# Designing a minibinder against a Halobacteriales DUF7344 protein

The target, a DUF7344 domain-containing protein from Halobacteriales (possibly just one domain of it): MGDTANDGGQLLVDLLEFLDAVASETLLSTSDSVFKLLGDEQRRHLVLYLTEQDTVTPLSRVALEITSRCNDTPYTDITPAEQERTRFRLEQEHLPRLADYDILSWSYGDDMVEPIPKTPFGGKENEA

The starting binder, 79 residues long: SEILYSLLKLAKAILKQAEKYLKGANPELEKIIKDAILLAERAMKIGTERAQRQVLGFLLEVAKEAKKEVKKEMKKRAQ

Modelled complex:
């Protein structure tokens, strides 16, 4: 008695179980696809990066940034081929999926990516 | 909604404790937990209900993996 490390571990397990119980009920209708959407490392970092931006960003620049973050690689060590593979995935998979889930607005063929809105009570999805 | 915001906040707090408990134990999972914590912070600010639901679902999957790893670490420390 006196060491709380064991109690800390069991308490943490109990908290994780409580979270699962409470949140699972809230998520009943859409849980099948959720892991796919944000389970992809590039897509997670894309969302994080776009919340950091204040202005539109060229798609080639987004590709460079995502490649750098996911591979822990400085920009100077990223080959054009690596950047282009990321750009292809952004255009064909990541951006369309995030747009389908209303996380951002983007249309296929657009060379610019808008930042994700930082509004405290809701995103703006209006026309410009 | 208020419910989604509260659950994101709760999930973030619990995953932060899991991150501390698991430090050094599983580097791949620690990276995923760190990503999840950051996503939770952004989802609370993004505000769209659909985005919040998607992020919360991901946090639950990470929490399930974290629970498994916490149990492993507890056994290891009990040796």
């Amino acid at each position: 008695m006196g060491d709380t490390a064991n109690d800390g571990g069991q308490l943490l397990v109990d908290l994780l179980e409580f979270l699962d119980a409470v949140a699972s009920e809230t998520l009943l209708s859409t849980s099948d696809s959720v892991f796919k959407l944000l389970g992809d490392e590039q897509r997670r970092h894309l969302v994080l990066y776009l919340t950091e931006q204040d202005t539109v960003t060229p798609l080639s620049r987004v590709a460079l940034e995502i490649t750098s973050r996911c591979n822990d690689t400085p920009y100077t060590d990223i080959t054009p081929a690596e950047q282009e593979r990321t750009r292809f995935r952004l255009e064909q998979e990541h951006l369309p999926r995030l747009a389908d889930y209303d996380i951002l607005s983007w249309s296929y063929g657009d060379d610019m990516v808008e930042p994700i809105p930082k509004t405290p009570f809701g995103g703006k999805e209006n026309e410009a | 909604s208020e419910i989604l915001y509260s659950l994101l906040k709760l999930a973030k707090a619990i995953l932060k404790q899991a991150e501390k408990y698991l430090k050094g134990a599983n580097p791949e999972l620690e990276k995923i937990i760190k990503d999840a914590i950051l996503l939770a912070e952004r989802a609370m600010k993004i505000g769209t209900e659909r985005a919040q639901r998607q992020v919360l679902g991901f946090l639950l999957e990470v929490a399930k993996e974290a629970k498994k790893e916490v149990k492993k670490e507890m056994k290891k420390r009990a040796q």

The site is largely helical. Binder helix 1 lies along target L12, L15, L16, L19 and V22. Helix 2 meets target E41, R44, L48 and T51, while helix 3 runs from target Y101 and L38 past L27 to V13.

All structures and binding effects here come from computation, with no measurement behind them. Each mutant is compared with the parent, the best design so far.

## 1. R50K

Problem: What happens when lysine replaces R50 in binder helix 3?

Solution: R50K is predicted to be harmless. Arginine forms a salt bridge with target D102, hydrogen-bonds to the D100 backbone and packs against Y101. Lysine keeps only the packing, so those polar contacts seem dispensable. The parent stays.

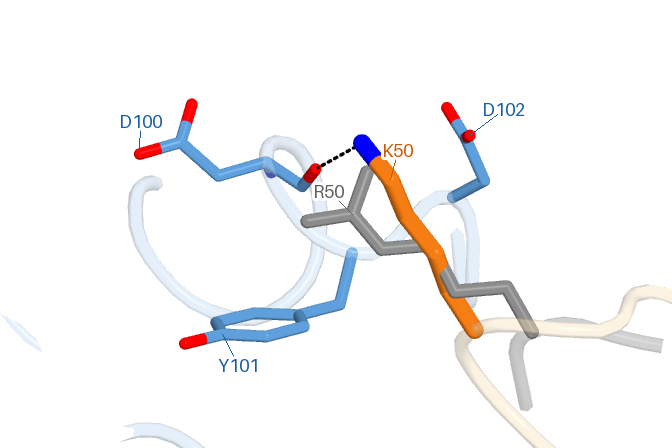
R50K near target D100, Y101 and D102, with the old side chain gray, the new one orange and target residues blue. Here and below, any dashes link polar atoms that lie close in one sampled model; the text goes by what most predictions agree on, which may be fewer bonds.

## 2. R53K

Problem: Does the same swap matter at binder R53, one turn along?

Solution: R53K is also predicted to be harmless. Arginine hydrogen-bonds to the backbone of target T26 and rests on L27. The lysine cannot be placed reliably, so its contacts offer no explanation. R53 remains.

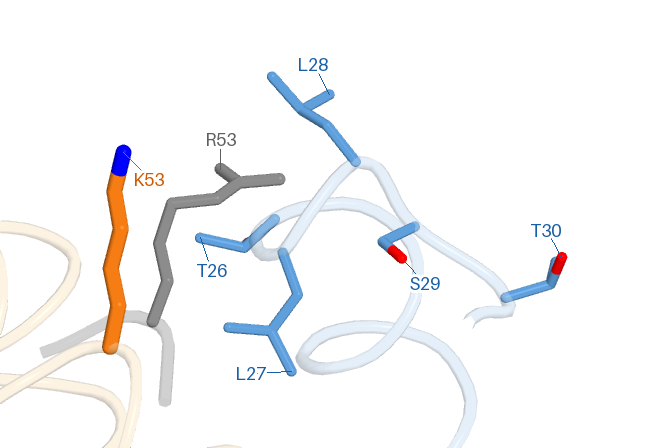
R53K beside target T26, L27 and T30.

## 3. A51L

Problem: What does enlarging binder A51, in helix 3, to leucine do?

Solution: A51L is predicted to boost binding greatly. Alanine only grazes target I103, whereas leucine packs against it, probably filling a hydrophobic gap. Elsewhere, binder Y5 gains packing on target K124, binder I46 a backbone hydrogen bond with target T119, and binder R53 a hydrogen bond to target T30. This mutant becomes the parent.

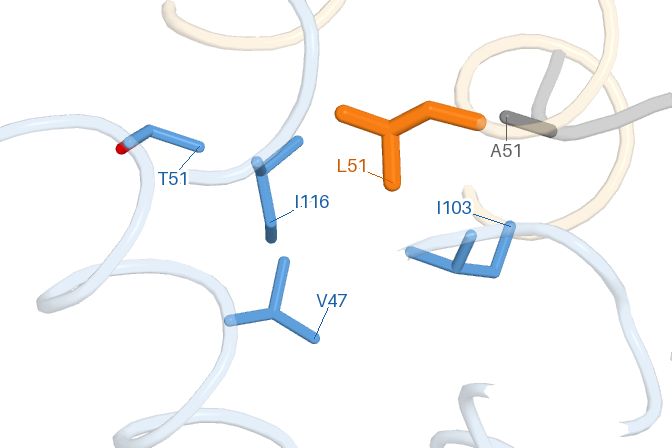
A51L among target V47, T51, I103 and I116.

## 4. R50K

Problem: With leucine next door, how does binder R50K fare?

Solution: Again it is predicted to be harmless. In this parent, arginine and lysine both pack against target D102 and form a salt bridge with it, so either positive side chain appears to serve. R50 is retained.

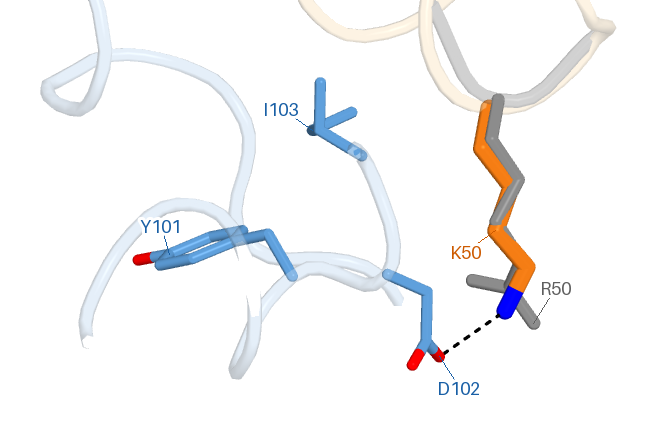
R50K alongside target Y101, D102 and I103.

## 5. L59I

Problem: Does moving the side-chain branch matter at binder L59, in helix 3?

Solution: L59I is predicted to leave binding about unchanged. Leucine has no consistent target contact, and isoleucine only brushes target L19. Binder K64 gains packing on target D20, while binder Y5, L7 and L10 lose it on target K124, A23 and L19, respectively. The substitution is not kept.

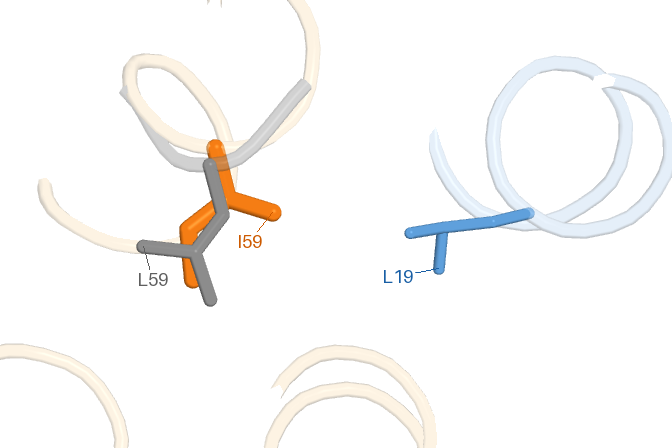
L59I near target L19.

## 6. L38E

Problem: What follows from putting glutamate at binder L38, in helix 2?

Solution: L38E is predicted to be harmless. Both side chains pack on target L48, though binder R53 loses its bond to target T30. Glutamate's methylene groups may supply the contact while its charge stays in water. The parent stands.

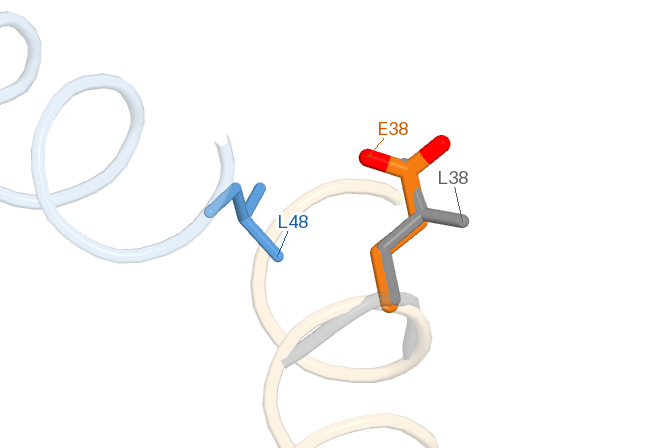
L38E next to target L48.

## 7. K67R

Problem: How does arginine compare with lysine at binder position 67, in helix 3?

Solution: K67R is predicted to neither strengthen nor weaken binding appreciably. Both residues lie across target V13, L16 and E17, but arginine lacks lysine's salt bridge with E17. Binder R53 also releases target T30. Neither polar contact looks essential, and K67 stays.

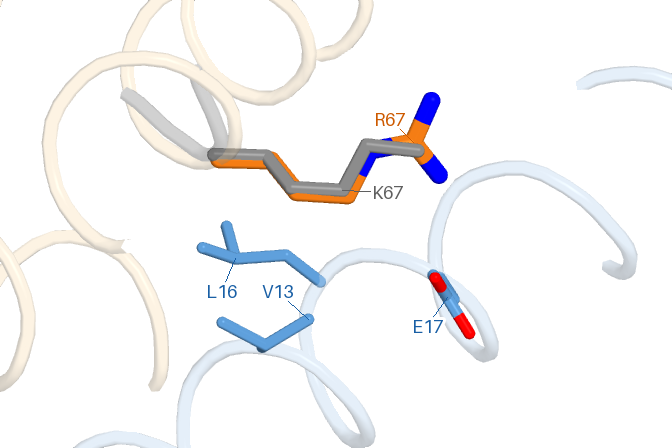
K67R against target V13, L16 and E17.

## 8. Q17R

Problem: What is the effect of lengthening binder Q17, in helix 1, to arginine?

Solution: The prediction is that Q17R is harmless. Glutamine's faint contact with target L12 becomes real packing, yet an extra contact from a flexible, charged side chain seems to add little. The parent is unchanged.

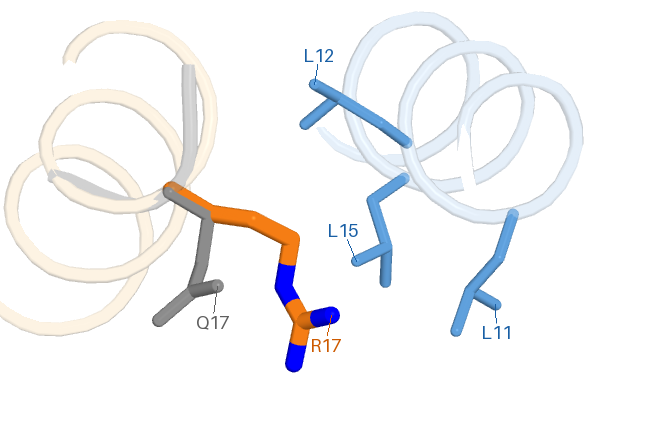
Q17R beside target L11, L12 and L15.

## 9. L56F

Problem: What does an aromatic ring do at binder L56, in helix 3?

Solution: L56F is predicted to make little difference to binding. Leucine packs on target A23 and L27; phenylalanine meets L28 instead, perhaps trading one hydrophobic contact for another. Binder L7, R53 and K67 lose their respective packing on target A23, hydrogen bond to T30 and salt bridge with E17. Leucine is kept.

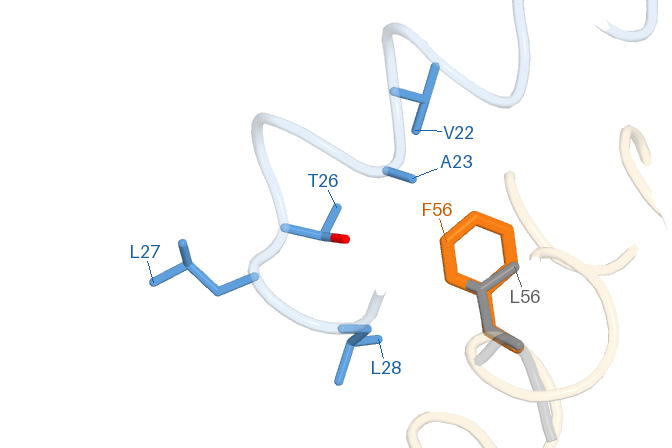
L56F near target A23, L27 and L28.

## 10. L51Y

Problem: What happens when binder position 51 grows from leucine to tyrosine?

Solution: L51Y is predicted to weaken binding severely. Tyrosine still packs on target I103 and also reaches V47, but binder L39 loses its own contact with V47. Binder D35 also moves away from the like-charged target E41, which should not itself hurt. Since leucine far outperforms both alanine and tyrosine, the space probably suits a medium-sized nonpolar group, with the hydroxyl-bearing ring too bulky or too polar. L51 stays.

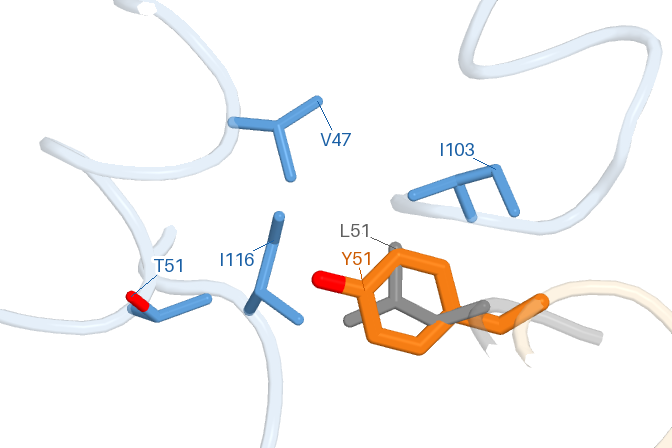
L51Y among target V47, T51, I103 and I116.

## 11. F58M

Problem: How does methionine perform in place of binder F58, in helix 3?

Solution: F58M is predicted to diminish binding. Both residues pack on target L38 and R44, so the partners alone do not explain the drop. A broad, rigid ring may cover this surface better than a flexible chain. Binder Y5 and R53 also lose target K124 and T30, respectively. The parent keeps F58.

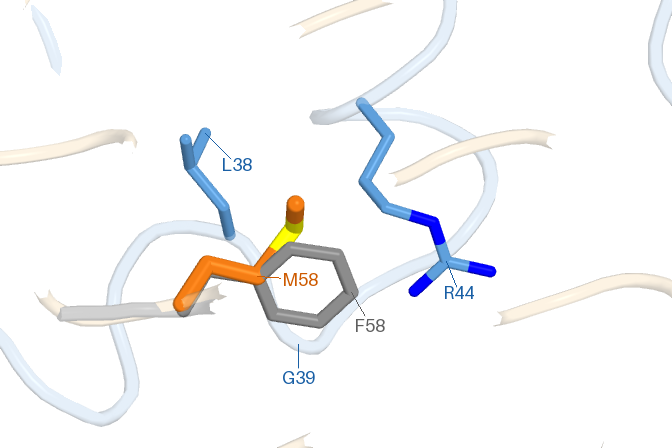
F58M by target L38, G39 and R44.

## 12. R77S

Problem: What comes of shortening binder R77, near the end of helix 3, to serine?

Solution: R77S is predicted to be harmless. The salt bridge with target D7 disappears, and serine finds no lasting partner, while binder R50 gains a hydrogen bond to the target Y101 backbone. Binder Y5 and R53 lose the same contacts as in F58M, suggesting that those losses alone do not account for that mutant's decline. The parent carries on.

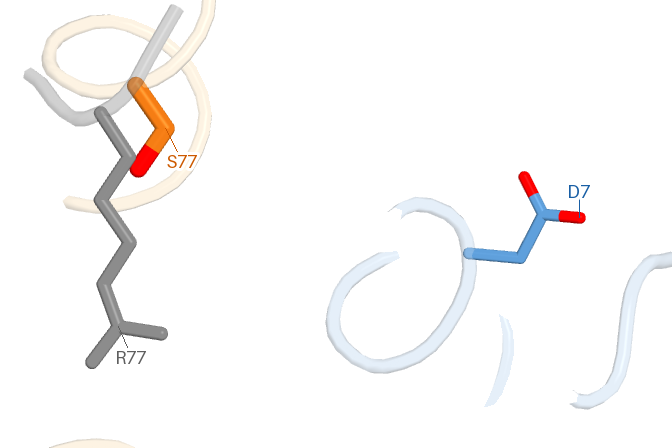
R77S near target D7.

## 13. Q54L

Problem: What does exchanging binder Q54, in helix 3, for leucine do?

Solution: Q54L is predicted to strengthen binding. Glutamine packs on target L37 and Y101; leucine keeps both and adds V34, L38 and I103. Binder R50 also gains packing on target Y101. These largely hydrophobic surroundings probably suit a hydrocarbon side chain better than a polar amide. This mutant is the new parent.

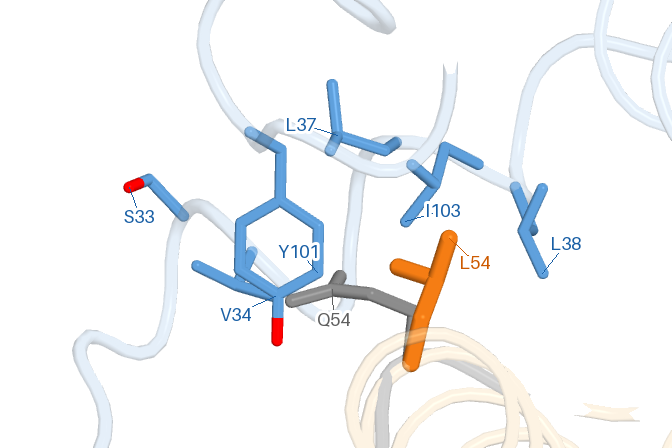
Q54L among target V34, L37, L38, Y101 and I103.

## 14. E2R

Problem: Does reversing the charge of binder E2, at the start of helix 1, matter?

Solution: E2R is predicted to have no real effect on binding. Glutamate has no stable target contact, whereas arginine engages target E127 through packing, a salt bridge and a hydrogen bond involving the backbone. Both residues sit near chain ends, where mobility may make such contacts worth little. E2 remains.

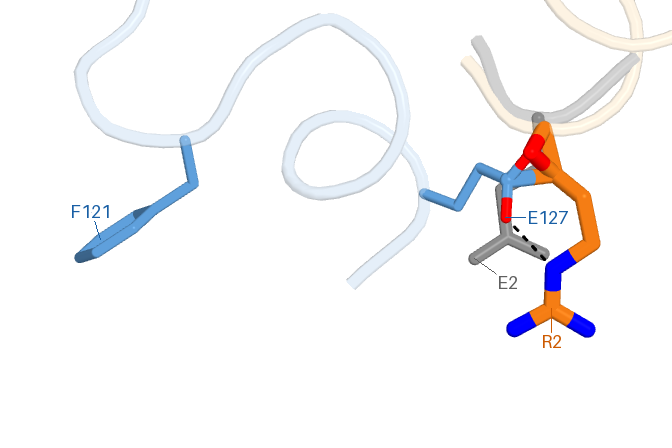
E2R near target F121 and E127.

## 15. R42V

Problem: How does a short, branched valine fare at binder R42, in helix 2?

Solution: R42V is predicted to be harmless. Arginine packs on target L48 and T51 and hydrogen-bonds to both the side chain and backbone of T51. Valine retains only the T51 packing. The bonds may barely repay the cost of separating arginine from water. The parent is retained.

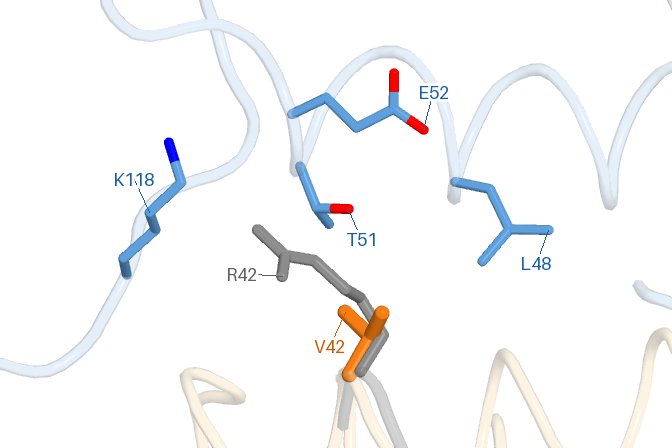
R42V beside target L48, T51 and E52.

## 16. A63S

Problem: What does adding a hydroxyl to binder A63, in helix 3, do?

Solution: A63S is predicted to leave binding much as it is. Both small residues only skim target L16 and L19, so the hydroxyl probably escapes deep burial. Binder A66 loses its packing on target L16. The substitution is not carried forward.

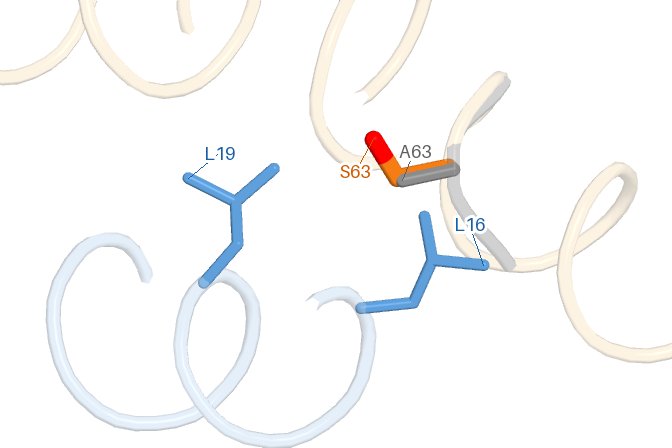
A63S near target L16 and L19.

## What this target wants

The best design carries A51L and Q54L and is predicted to bind far more strongly than the start, with a confidently modelled interface: SEILYSLLKLAKAILKQAEKYLKGANPELEKIIKDAILLAERAMKIGTERLQRLVLGFLLEVAKEAKKEVKKEMKKRAQ

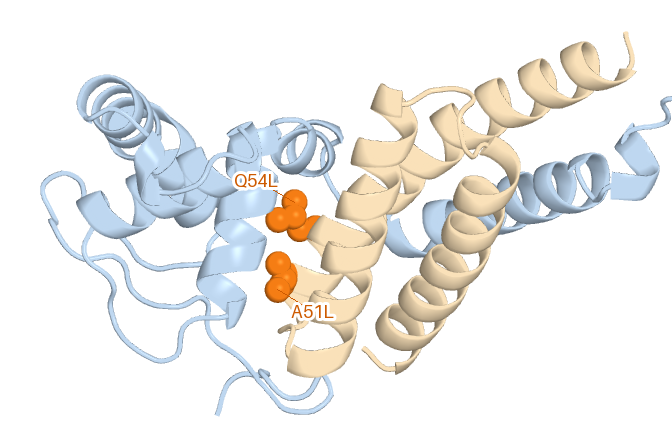
The whole final complex, target pale blue and binder pale orange, with the A51L and Q54L side chains as orange spheres.

The predictions favor well-fitted hydrophobic side chains on binder helix 3: leucine at 51 against target I103, leucine at 54 among target V34, L37, L38, Y101 and I103, and phenylalanine at 58 against target L38 and R44. They disfavor alanine or tyrosine at 51, glutamine at 54 and methionine at 58.

Binder L7, L10, I14, L60 and V70 extend the nonpolar interface along the target stretch from L12 to L27, and binder L39 meets target V47 and L48, although these positions are not varied here.

Polar contacts appear more negotiable. Removing salt bridges or hydrogen bonds at binder 42, 50, 67 or 77, one position at a time, is predicted to be harmless, and adding them at position 2 brings no predicted gain. The predictions favor getting size and hydrophobicity right around target L38 and I103 over simply adding contacts.